The target is thioredoxin from Thioalkalivibrio.

Target sequence: MSQSSSADKPGASGDLPALDAGGFHHRLQEVPGAAVVLFTRRGCSACHAMGDALRRWQVEGDAPALFCVDAEVDTALVREFEVFHLPALFVFVDGEYHGPLQTPPRVPLLRQALQARLRLPPEEAP

Starting minibinder sequence: QLSDETLRYLAEEIIGYFKGYVEIVGIEAVPEENIAVVRVRDPSGDYGYDIYEFDENGELLFWGIVLLPDVAPLDSDRAREIAEEFRRRMRQ

Predicted structure:
């Protein structure tokens, strides 16, 4: 119980704050500007690589707000966003769905992909 | 179409760059799809399939997994099945 709501709670991607179906939309509404959500699981090397790239991006200082979702646990979120591959990255702007990112797990490509996505209009959520 | 040897090399280069996250326990190339499938084990002992898709020039188009019900050991037939499922879900 004492660890379920802590910022240190392990998500599927280590130190990134974890979101679950109960708090997902509420938490994102609290984030001004861009947020990127990583859907991830154990047993997925690309997921681990993407998580590591996102954490490195945080260290570089220009990352958006970053969150993760455990795709093995939060099946309601997986269905809501029609996630069929992992890792999956979704951009939210001021709490509203903006669209997916498709990129290899490297900080320069993540930065470029986010800027490109932000220049496009928001897509309808799946 | 990239060769079997080239696909294996490219996938190993990419996953080796991120060495330490997972252990490689099997690799199968699917040249007809320009895909390599890699079976991996994470530090928790859980298995997964990484899928690497390349264009005709060897540039990475996709790295990740398609959500599948099982992660049995690889052989060439299994890798082909995985690549076909990837195509069904990702293109069209």

All structures and binding effects described here were computed, not measured at the bench.

## Round 1: Leu67Met

Predicted affinity decreased following Leu67Met, relative to the parent sequence (the best design so far, here the starting one). In a binder loop, Leu67 had packed against target Val83, Phe84 and Leu86 and made a backbone hydrogen bond with Phe84. The methionine variant could not be placed reliably, so its contacts are unknown.

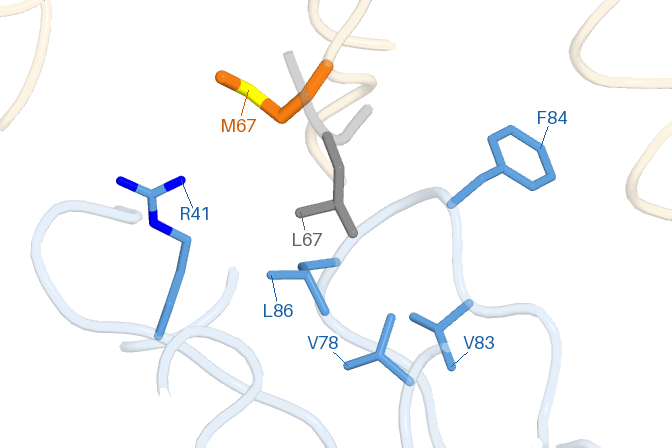
Leu67Met is shown with the old side chain gray, the new one orange, and target Arg41, Val78, Val83, Phe84 and Leu86 blue. Throughout, dashed lines are the polar contacts of just the one model drawn; the description keeps to bonds found in a majority of the models.

## Round 2: Leu60Gln

The binder bearing Leu60Gln was predicted to stick less well than the parent sequence. This loop position lost its contact with target Pro104, and the pose shifted. Binder Phe18 left target Ala49, while binder Asp42 and Asp46 approached target Glu72, where repulsion may have contributed.

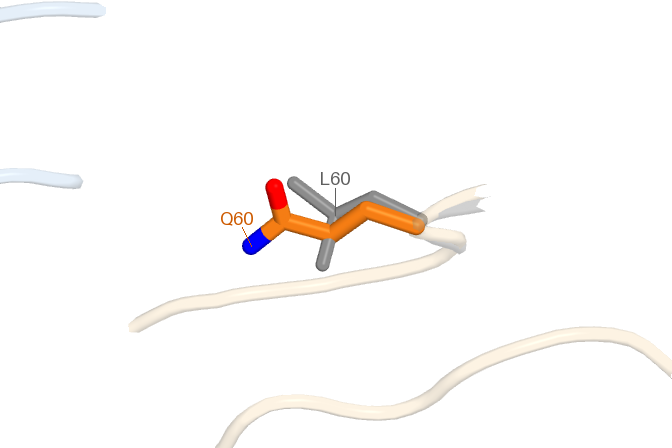
Leu60Gln is shown with the old binder laid onto the new pose and no target residue close enough to draw.

## Round 3: Ile65Val

With Ile65Val, modelled binding stayed about level. On binder strand 4, valine kept the backbone hydrogen bond to target Leu86 and the contact with Cys44, but no longer packed against Arg41 or Leu86. That packing was apparently dispensable, though without a gain, isoleucine stayed.

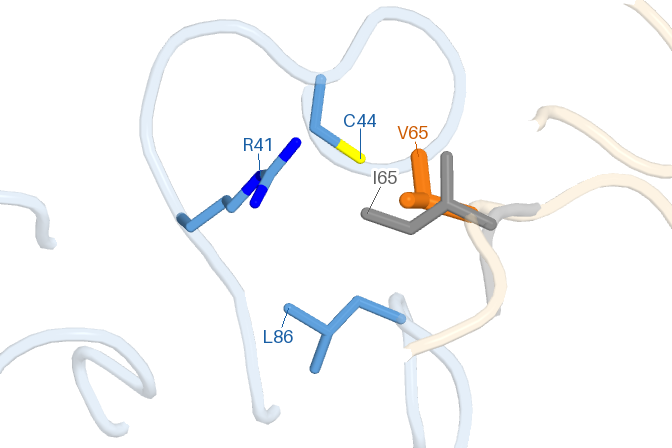
Ile65Val is shown beside target Arg41, Cys44 and Leu86.

## Round 4: Phe62Asp

Computed affinity fell below that of the parent sequence following Phe62Asp. The ring, on binder strand 4, had rested against target His85. Burying a short carboxylate in its place would plausibly be costly, but the new pose was too uncertain to confirm this.

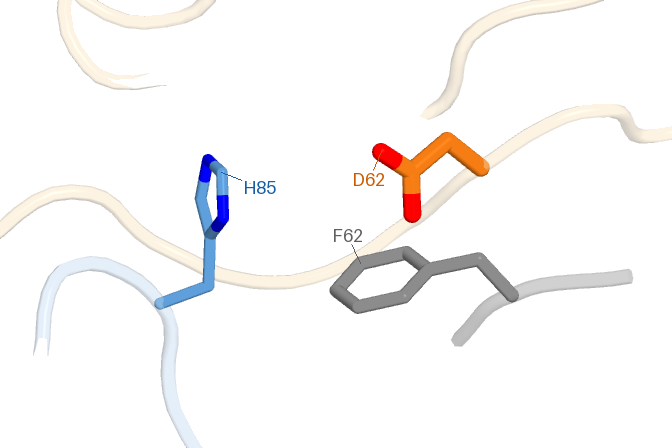
Phe62Asp appears with target His85.

## Round 5: Leu60Ile

The Leu60Ile binder was predicted to hold about as well as the parent sequence, which was retained. Isoleucine only grazed target Pro104, where leucine had packed. Glutamine's earlier penalty therefore probably owed more to its polarity or the shifted pose than to losing this contact.

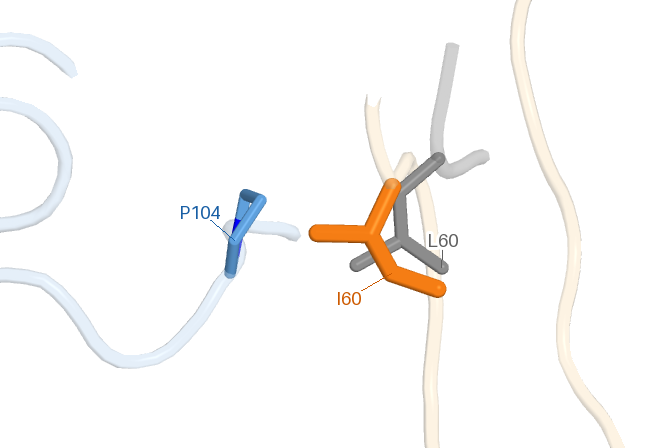
Leu60Ile appears with target Pro104.

## Round 6: Trp63Tyr

With Trp63Tyr, predicted binding stayed put, and the substitution was not kept. From binder strand 4, tryptophan had covered target helix residues Ser45, Ala46 and Ala49, whereas tyrosine reached only Ala46. The pose shifted, releasing contacts made by binder Phe18, Tyr21 and Leu60. New packing of binder Phe86 against target His85 may have compensated.

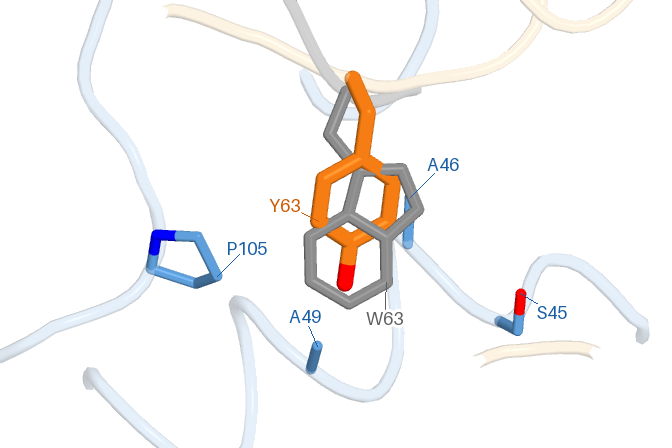
Trp63Tyr is drawn with target Ser45, Ala46, Ala49 and Pro105.

## Round 7: Phe18Met

Against the parent sequence, Phe18Met lowered the expected affinity. Methionine still reached target Ala49 from binder helix 1, although binder Leu60 came away from target Pro104. These contacts explain little, but a rigid ring may suit this site better than a flexible chain.

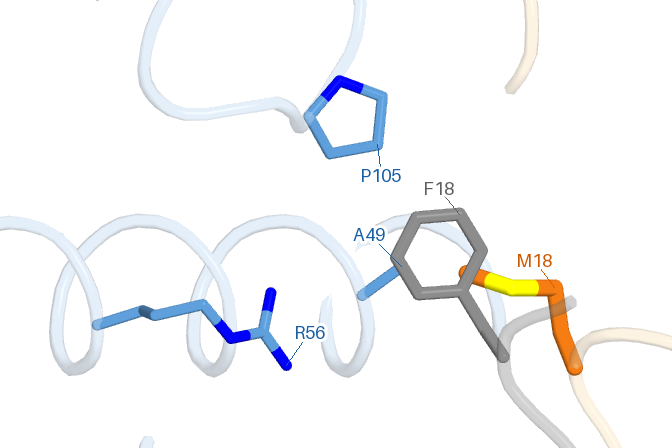
Phe18Met is drawn with target Ala49, Arg56 and Pro105.

## Round 8: Tyr21Val

The binder bearing Tyr21Val was predicted to stick far better, and it became the parent sequence. Tyrosine, in binder helix 1, had lain against target His48. Valine kept that contact and added Ser45, suggesting that a compact side chain let the two helices fit together more closely.

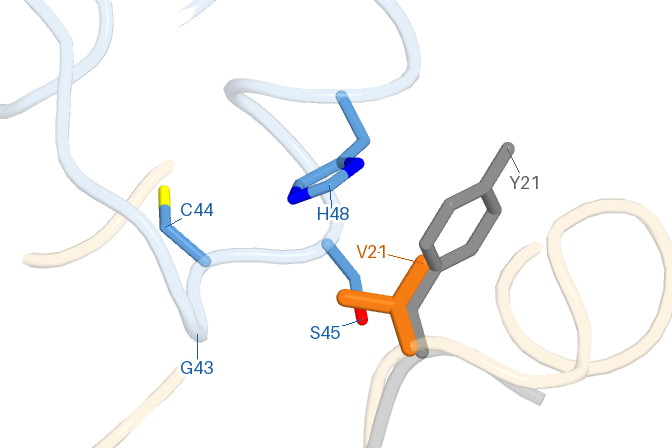
Tyr21Val is shown near target Gly43, Cys44, Ser45 and His48, with the old binder laid onto the new pose.

## Round 9: Phe62Leu

With Phe62Leu, modelled binding went down sharply. Leucine scarcely reached target His85, the ring's former partner. Binder Phe18 moved from target Ala49 to Ser45, and contacts with target Gly43 and Pro104 disappeared, although binder Val66 and Leu68 picked up target Phe84. Since both aspartate and leucine fared worse, the aromatic ring itself probably mattered.

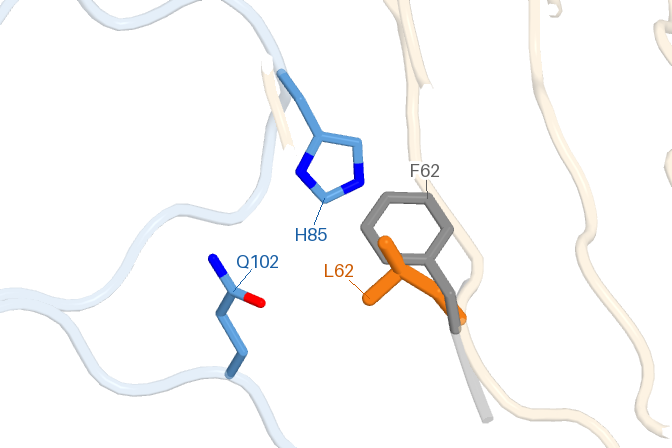
Phe62Leu appears with target His85 and Gln102.

## Round 10: Phe18Tyr

Predicted affinity increased over the parent sequence following Phe18Tyr, which was carried forward. Phenylalanine had touched only target Ala49, while tyrosine lay along Ser45, His48 and Ala49. Together with the methionine result, this suggests that the partly polar target helix suits a ring, especially one with a polar tip.

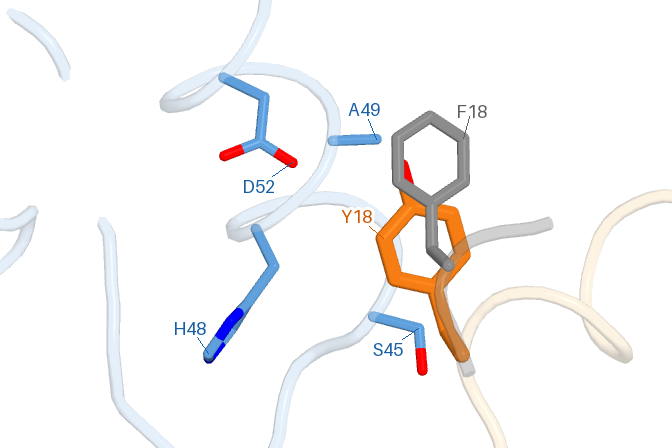
Phe18Tyr is shown beside target Ser45, His48, Ala49 and Asp52.

## Round 11: Pro43Ile

The Pro43Ile binder was expected to hold less well than the parent sequence. Neither residue in this binder loop made a lasting target contact, but binder Tyr18 lost target Ser45. The effect was presumably indirect, perhaps because proline had restrained the loop's backbone.

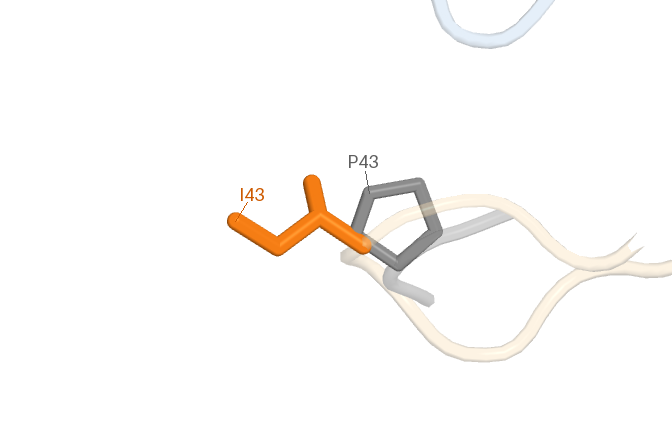
Pro43Ile is shown with no target residue near enough to draw.

## Round 12: Asp42Glu

With Asp42Glu, computed binding went down. On binder strand 2, glutamate kept aspartate's contact with target Gly43 and added a salt bridge to Arg41. The contacts do not explain the decline, a reminder that an added ion pair need not be a net gain.

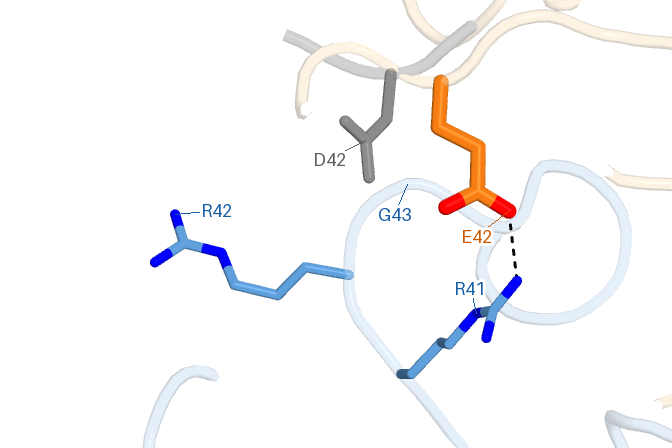
Asp42Glu is drawn with target Arg41, Arg42 and Gly43.

## Round 13: Ile65Glu

Modelled affinity rose following Ile65Glu, and this variant became the parent sequence. Glutamate preserved the backbone hydrogen bond to target Leu86 and traded packing against Arg41, Cys44 and Leu86 for a salt bridge with Arg41. Charge pairing may have helped, but so might removing isoleucine's branch next to the backbone.

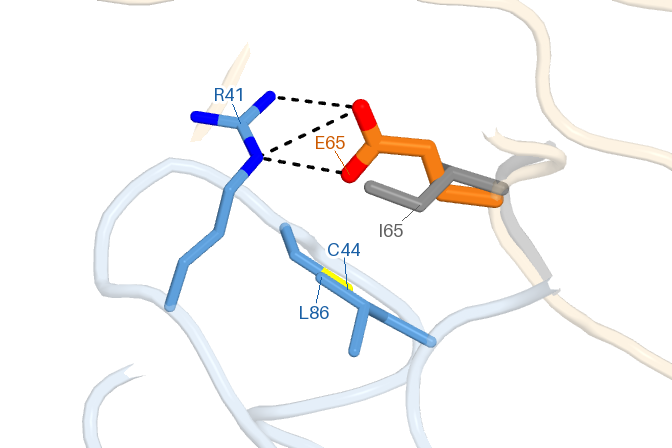
Ile65Glu appears with target Arg41, Cys44 and Leu86.

## Round 14: Leu67Thr

The binder bearing Leu67Thr was predicted to stick about as well as the parent sequence and was not adopted. Threonine kept the packing and backbone hydrogen bond with target Phe84 but lost Val83 and Leu86. An added hydrogen bond to the Phe84 backbone may have offset that loss. Elsewhere, binder Glu65 gained target Cys44, and binder Phe62 lost target Gln102.

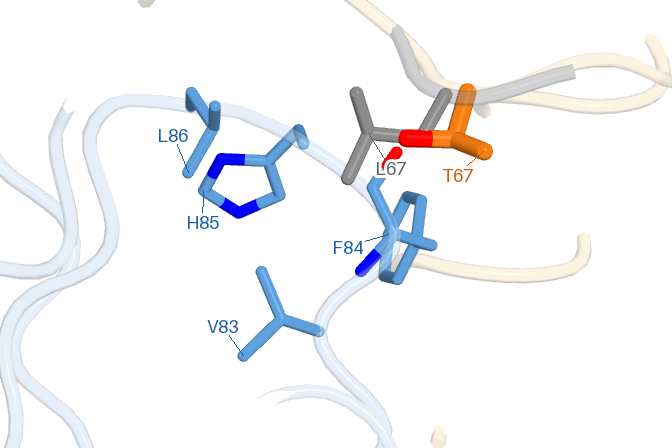
Leu67Thr is shown beside target Val83, Phe84, His85 and Leu86.

## Round 15: Asp42Tyr

With Asp42Tyr, predicted binding dropped steeply. By now, binder Asp42 formed a salt bridge with target Arg41 and touched Gly43, despite lying near the like-charged Glu72. Tyrosine merely brushed Arg41, while binder Tyr18 lost target Ser45 and His48, and binder Val21 lost target Gly43. Since glutamate had also fared worse, aspartate's small size probably mattered, perhaps along with its charge.

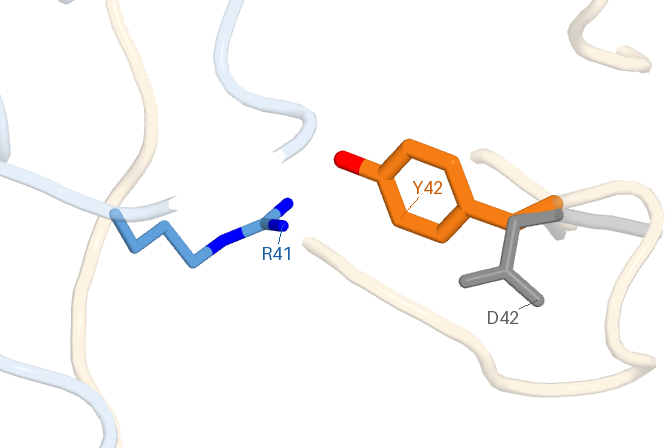
Asp42Tyr is shown near target Arg41, with the old binder laid onto the new pose.

## Round 16: Glu65Leu

Computed affinity was roughly maintained following Glu65Leu, so the parent sequence stood. Leucine replaced the salt bridge with packing against target Arg41 and Cys44 and kept the backbone bond to Leu86. Binder Val21 and Val22 gained target Cys44 and Gly43, respectively, while binder Phe62 lost target Gln102. Charge thus seemed optional here. Unlike isoleucine and valine, glutamate and leucine are unbranched at the beta carbon, which may be their shared advantage.

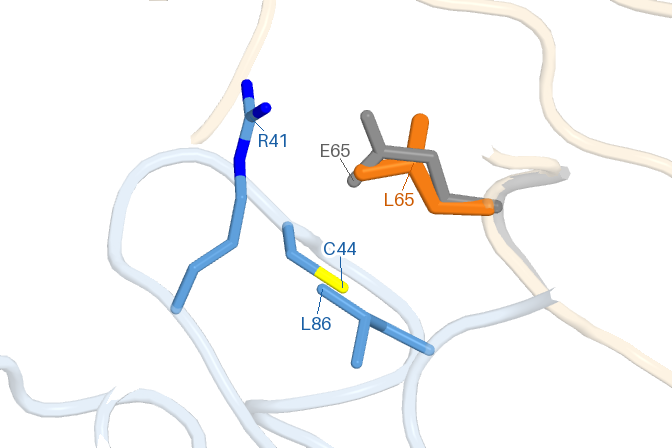
Glu65Leu is drawn with target Arg41, Cys44 and Leu86.

## The final design and what the target favors

The best design carried Phe18Tyr, Tyr21Val and Ile65Glu. It had a confidently modelled interface and was predicted to bind far better than the starting minibinder.

Final sequence: QLSDETLRYLAEEIIGYYKGVVEIVGIEAVPEENIAVVRVRDPSGDYGYDIYEFDENGELLFWGEVLLPDVAPLDSDRAREIAEEFRRRMRQ

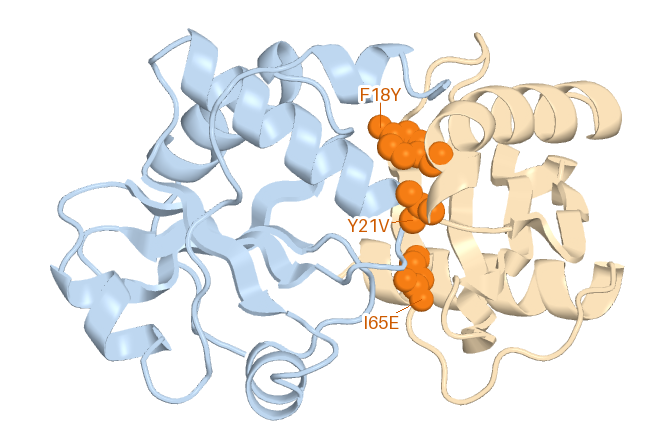
The whole final complex is shown with the target pale blue, the binder pale orange, and side chains that differ from the start as orange spheres.

Along the target helix carrying Ser45, His48 and Ala49, the predictions favor tyrosine at binder position 18 and a compact valine at 21, with either tryptophan or tyrosine at 63. Against the target loop from Val83 to Leu86, they favor phenylalanine at binder position 62 and backbone hydrogen bonds from 65 and 67, with leucine or threonine serving at 67. Near target Arg41, they favor aspartate at binder position 42 and glutamate or leucine at 65. The binder's loops are best served by proline at 43 and leucine or isoleucine at 60.

The same predictions argue against removing the binder's rings at 18 or 62, keeping a bulky tyrosine at 21, enlarging Asp42, or introducing isoleucine at 43, glutamine at 60 or methionine at 67.